# Side-chain swaps in a minibinder against glycine cleavage system H protein

Target, bacterial glycine cleavage system H protein: MNFPADLKYTKDHEWIRVEGDVAYVGITDYAQGELGEIVYVDITTEGETVAKEEVFGTIEAVKTVSDLFMPVSGEVLEVNAELEDAPELVNEDAYGKGWLIKISLTDASELEELLSAEDYQKLIAK

Starting design, a 72-residue minibinder: GRYVSKEEIEEVAEFIYERVAGRGFNMEIVYEIFEEYADRNLPGVPEEDYLKIYRKVIKRLHKIIREAEAQQ

The site combines target strand residues (V39, Y40, E60, V65), loop residues (E37, I38, V62, K63) and a helical stretch (E84, D85, E88), so it offers hydrophobic surface among many acidic groups. The binder meets it with helices 2 and 3. All structures and binding outcomes here are predictions, with no measured affinities behind them. Each variant is built on and compared with the current lead, initially the starting design.

## E28N/Y31W/R55E

Binder E28 and Y31, in helix 2, rest against target K63 and V62, respectively. R55, in helix 3, forms salt bridges with target E37 and E88, hydrogen bonds to the I38 backbone and lies against V39.

Swapping all three brings a large predicted loss, and no reliable binding pose emerges. Placing a glutamate between two target carboxylates is a plausible cause, although the other swaps may contribute.

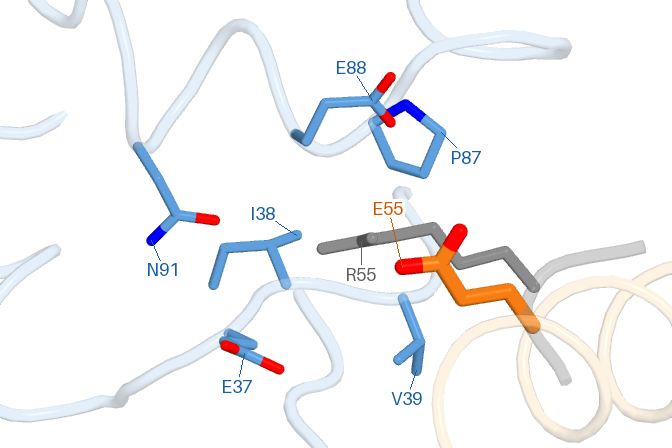
R55E near target E37, I38, V39 and E88, with the old side chain in gray, the new one in orange and target residues in blue. These views use one predicted model apiece and draw its polar contacts as dashes; a bond that most other predictions lack is treated as absent in the text.

## H62R

Binder H62, in helix 3, lies against target Y40 and hydrogen bonds to E60.

With arginine here, predicted binding falls sharply and the binder's placement becomes uncertain. Arginine could in principle pair with E60, but its long side chain probably cannot reproduce the way a compact imidazole serves both neighbors at once.

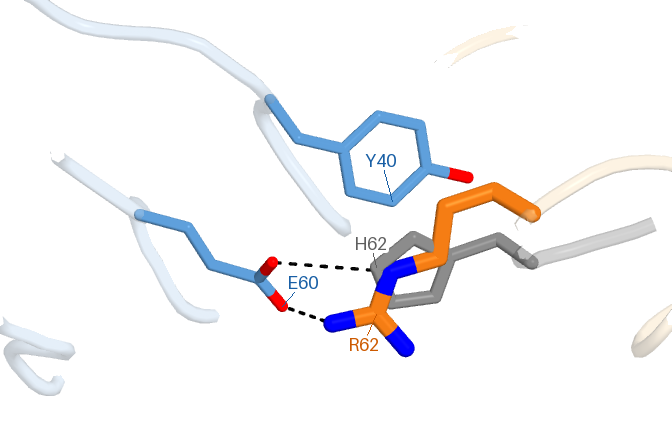
H62R beside target Y40 and E60.

## F25Y/K59H

Binder F25, in the loop before helix 2, only grazes target E60. K59, in helix 3, contacts target E84 and forms a salt bridge with D85.

The pair gives a predicted loss, with no dependable pose. Histidine is shorter than lysine and mostly neutral, so it may fail to hold D85, but its effect cannot be separated from that of F25Y.

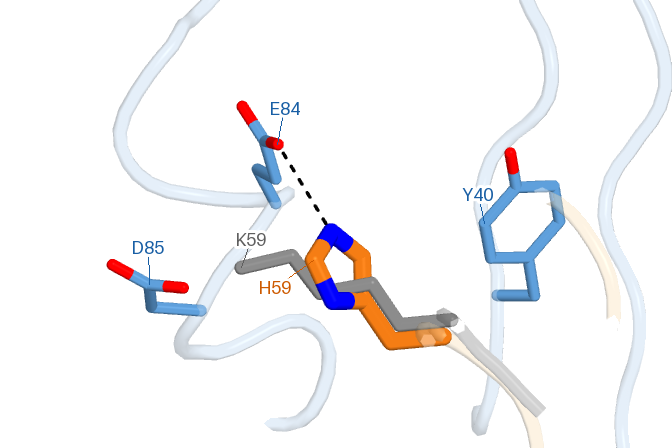
K59H with target Y40, E84 and D85.

## M27F/H62R

Binder M27, in helix 2, nestles against target E60, K63 and V65, while H62 engages target Y40 and E60.

The predicted loss is large, and the complex has no well-defined arrangement. H62R does this on its own, so the variant shows only that phenylalanine at position 27 does not rescue it.

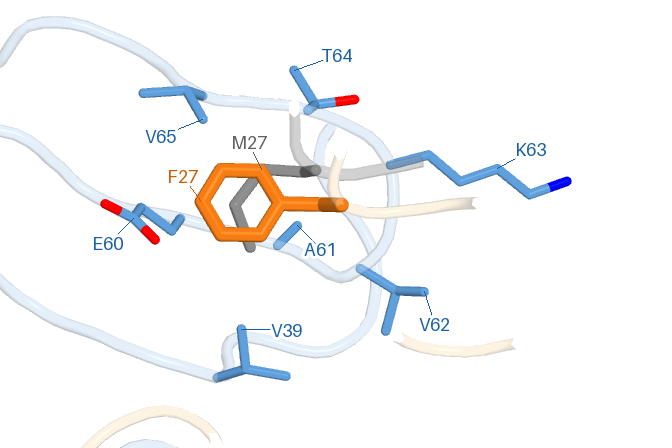
M27F beside the target stretch from E60 to V65.

## F25P/H62F

These swaps replace the binder loop residue that brushes target E60 and the histidine that hydrogen bonds to it.

A large predicted loss follows, again without a trustworthy pose. Phenylalanine keeps a ring to offer target Y40 but cannot hydrogen bond to E60, and proline may distort the loop. Either could be responsible.

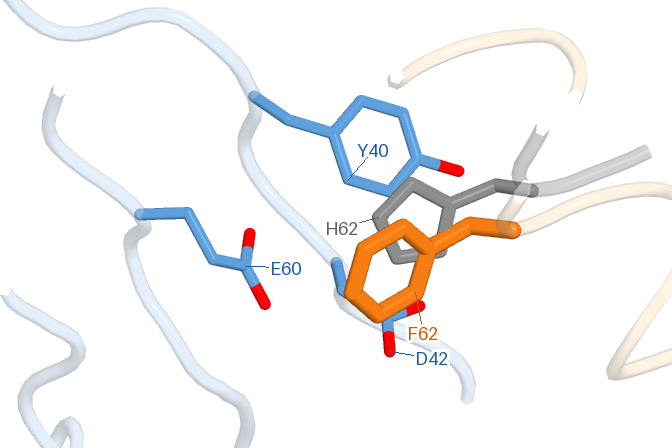
H62F near target Y40, D42 and E60.

## F25K

Binder F25 holds a nonpolar ring at the edge of target E60, with little contact.

Lysine yields a predicted gain, and this variant becomes the current lead. K25 forms a salt bridge with target E60. The likely benefit is that a flexible, positive side chain complements a carboxylate that the ring could do little with.

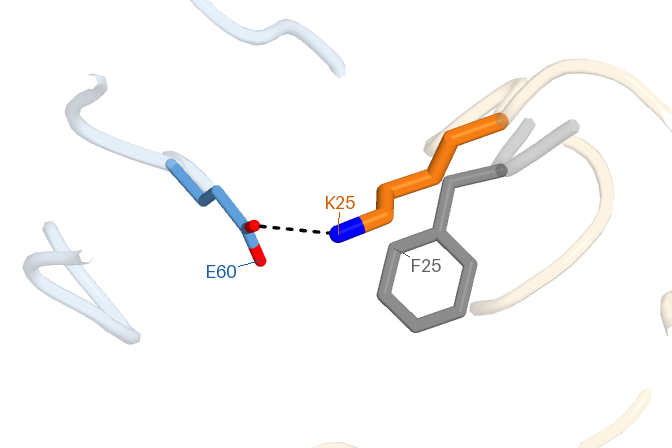
F25K beside target E60.

## V20I/R23K/Y50M

Binder V20 sits in helix 1, R23 in the following loop and Y50 in helix 3. None has a persistent contact with the target.

Together the swaps produce a predicted gain, and all three are carried forward. The new residues also stay off the target, but contacts appear elsewhere: binder Y31 with target K63, Y54 with target V62, and I58 with target V39. Altered packing within the binder may seat its helices better, though no single swap can be credited.

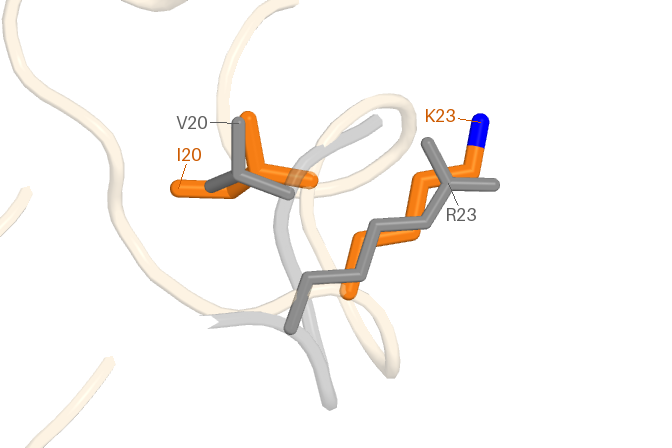
R23K and V20I, with no target residue close enough to be drawn.

## V12A/A21K

Binder V12, in helix 1, and A21, in the loop after it, likewise make no lasting target contact.

The result is a predicted gain, so both swaps join the current lead. Neither new residue engages the target, and binder Y54 and K59 lose their packing against target V62 and Y40, respectively. The contacts do not explain the improvement.

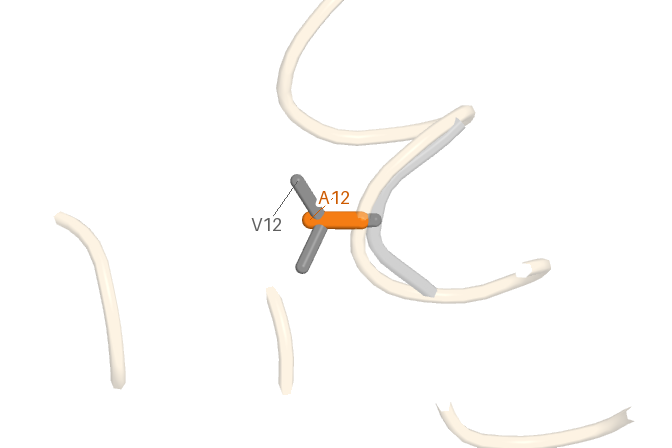
V12A, with no target residue near enough to be shown.

## M27L

In the current lead, binder M27 lies along target E60, K63 and T64.

Leucine causes a large predicted loss. L27 keeps those neighbors and adds target V65, while binder I58 loses contact with target V39. A branched side chain may fit less readily than flexible methionine and displace helix 3, which would make shape more important here than hydrophobicity alone.

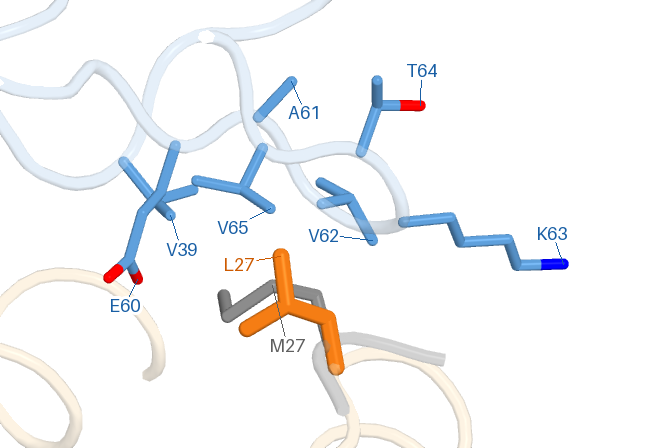
M27L with target V39 and the stretch from E60 to V65.

## I58S

Binder I58, in helix 3, covers target V39 and Y40.

Predicted binding drops steeply with serine. S58 makes only glancing contact with target V39, Y40 and E60. The small polar side chain probably leaves a gap over the hydrophobic patch that isoleucine buries.

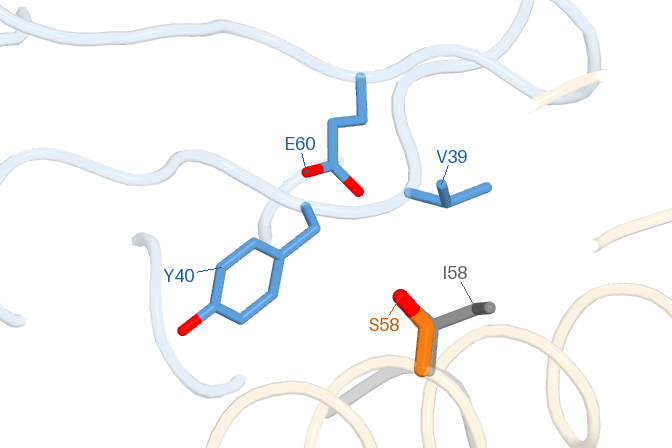
I58S facing target V39, Y40 and E60.

## H62V

Binder H62 still links the ring of target Y40 with the carboxylate of E60.

Valine gives a large predicted loss and no credible pose. It has neither a flat ring nor a side-chain hydrogen bond donor. Since the larger, polar arginine also fares poorly, the position seems to need histidine's particular combination of shape and polarity.

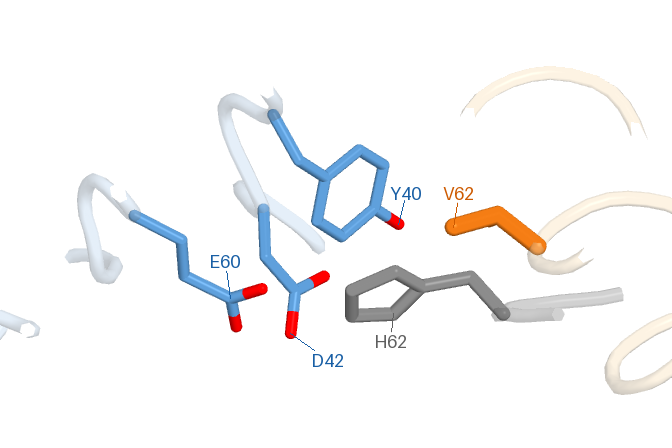
H62V near target Y40, D42 and E60.

## I58M/H62V

Binder I58 and H62 lie one helical turn apart and both touch target Y40, with I58 also reaching V39 and H62 reaching E60.

This combination is a large predicted loss, with the binding mode unresolved. H62V alone suffices for that, so whether methionine is tolerated at position 58 remains open.

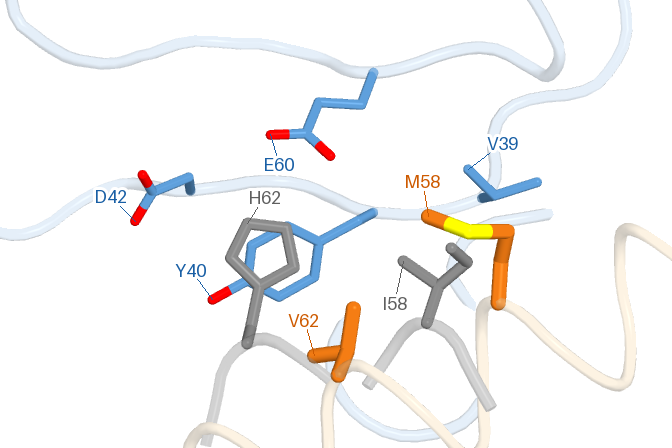
H62V and I58M with target V39, Y40, D42 and E60.

## E10D/R55P

Binder E10, in helix 1, has no steady target partner. R55 ties together target E37, E88 and the I38 backbone, and also rests on V39 and P87.

The variant suffers a large predicted loss. D10 stays off the target, P55 retains only V39, and binder L51 loses target E37. The missing salt bridges and hydrogen bond are the likeliest cause, and proline may also disturb helix 3.

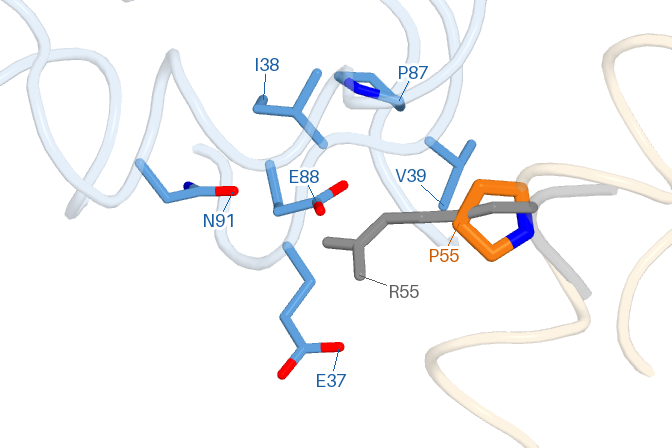
R55P among target E37, I38, V39, P87 and E88.

## K25Y/Y54Q/K59Y/H62Y

Binder K25 and K59 form salt bridges with target E60 and D85, respectively. Y54, in helix 3, leans on target V39, and H62 contacts target Y40 and E60.

Changing all four leads to a large predicted loss, and the binder has no convincing placement. The swaps remove positive charge opposite an acidic surface, make position 54 more polar and enlarge position 62, so several causes are plausible.

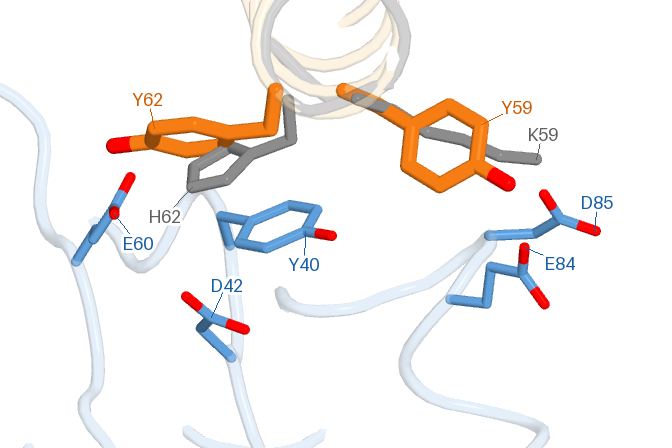
K59Y and H62Y, laid onto the earlier design's pose, near target Y40, E60, E84 and D85.

## M27V/E28P/H62L

Binder M27 touches target E60, K63 and T64, its neighbor E28 touches K63, and H62 holds target Y40 and E60.

Here the predicted loss is large and the pose unreliable. Leucine cannot supply histidine's hydrogen bond, valine has less reach than methionine, and proline constrains the backbone of helix 2. Their separate contributions are unknown.

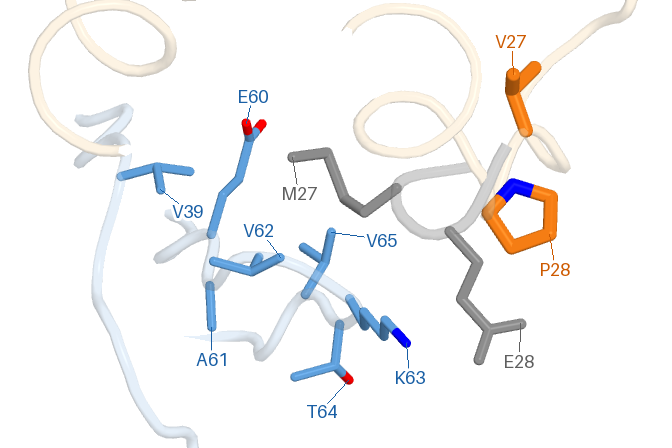
M27V and E28P, laid onto the earlier design's pose, beside target E60 through V65.

## R55P

This swap changes only binder R55, the partner of target E37, I38, V39, P87 and E88.

On its own it produces a large predicted loss. P55 again touches only target V39, and binder L51 again parts from target E37. E10D is therefore not needed to account for the earlier result, although lost polar contacts and helix distortion remain hard to tell apart.

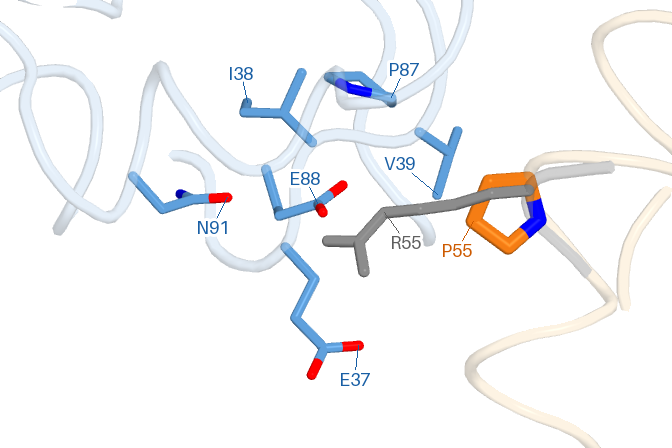
R55P with target E37, I38, V39, P87 and E88.

## N26D/P43L/L51M/K52D

Binder L51, in helix 3, rests against target E37. The adjacent K52 and the loop residues N26 and P43 have no sustained target contact.

The set delivers a predicted gain and becomes the current lead. M51 keeps target E37 and also reaches target V62, while D26 and L43 remain off the interface. D52 sits near the like-charged target E88, which should be unfavorable. Methionine's added packing may outweigh that repulsion, but no swap is tested separately.

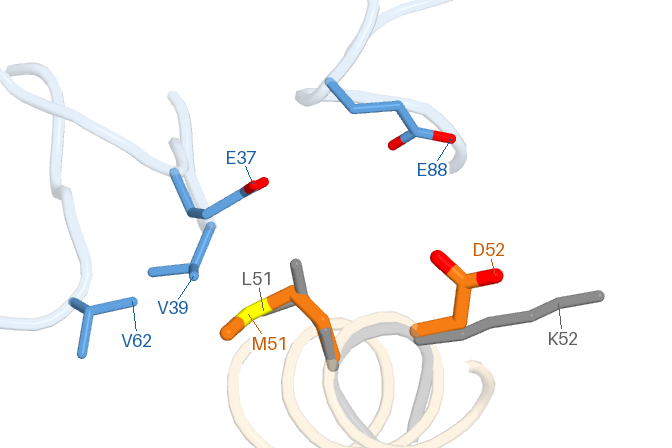
L51M and K52D near target E37, V39, V62 and E88.

## The resulting design

The best design carries V12A/V20I/A21K/R23K/F25K/N26D/P43L/Y50M/L51M/K52D. It shows a large predicted gain over the start, and its interface is modelled with confidence.

Final sequence: GRYVSKEEIEEAAEFIYERIKGKGKDMEIVYEIFEEYADRNLLGVPEEDMMDIYRKVIKRLHKIIREAEAQQ

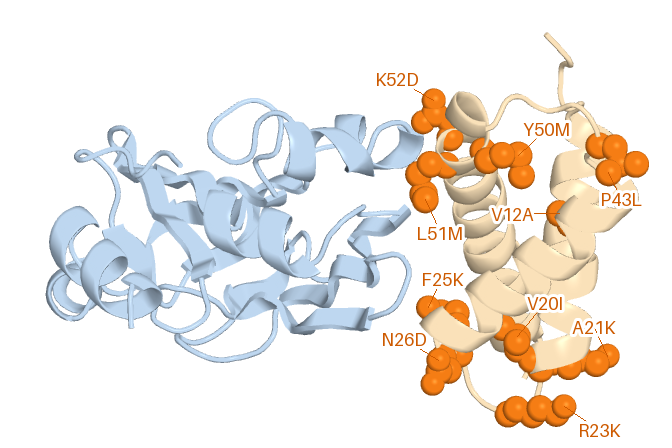
The whole final complex, with the target in pale blue, the binder in pale orange and side chains that differ from the start as orange spheres.

## What this target wants from a binder

The predictions favor a hydrophobic center flanked by partners for the target's carboxylates. On binder helix 3, they favor arginine at 55 to bridge target E37 and E88, a substantial nonpolar residue such as isoleucine at 58 over V39 and Y40, and histidine at 62 between Y40 and E60. Near target E60, lysine is preferred over phenylalanine at binder position 25, and methionine over leucine at 27.

Binder E28, Y31, M51, Y54 and K59 complete the modelled interface but are changed only in combinations, and R66, which hydrogen bonds to target Y40, is untested. Swaps away from the interface can also improve predicted binding, for less certain reasons.

The predictions argue against proline at 55, a small polar residue at 58 and every tested replacement of binder H62, most directly arginine and valine. Negative charge facing the target's acidic groups warrants caution: it appears at 55 in a large predicted loss, though it is tolerated at 52 alongside other swaps.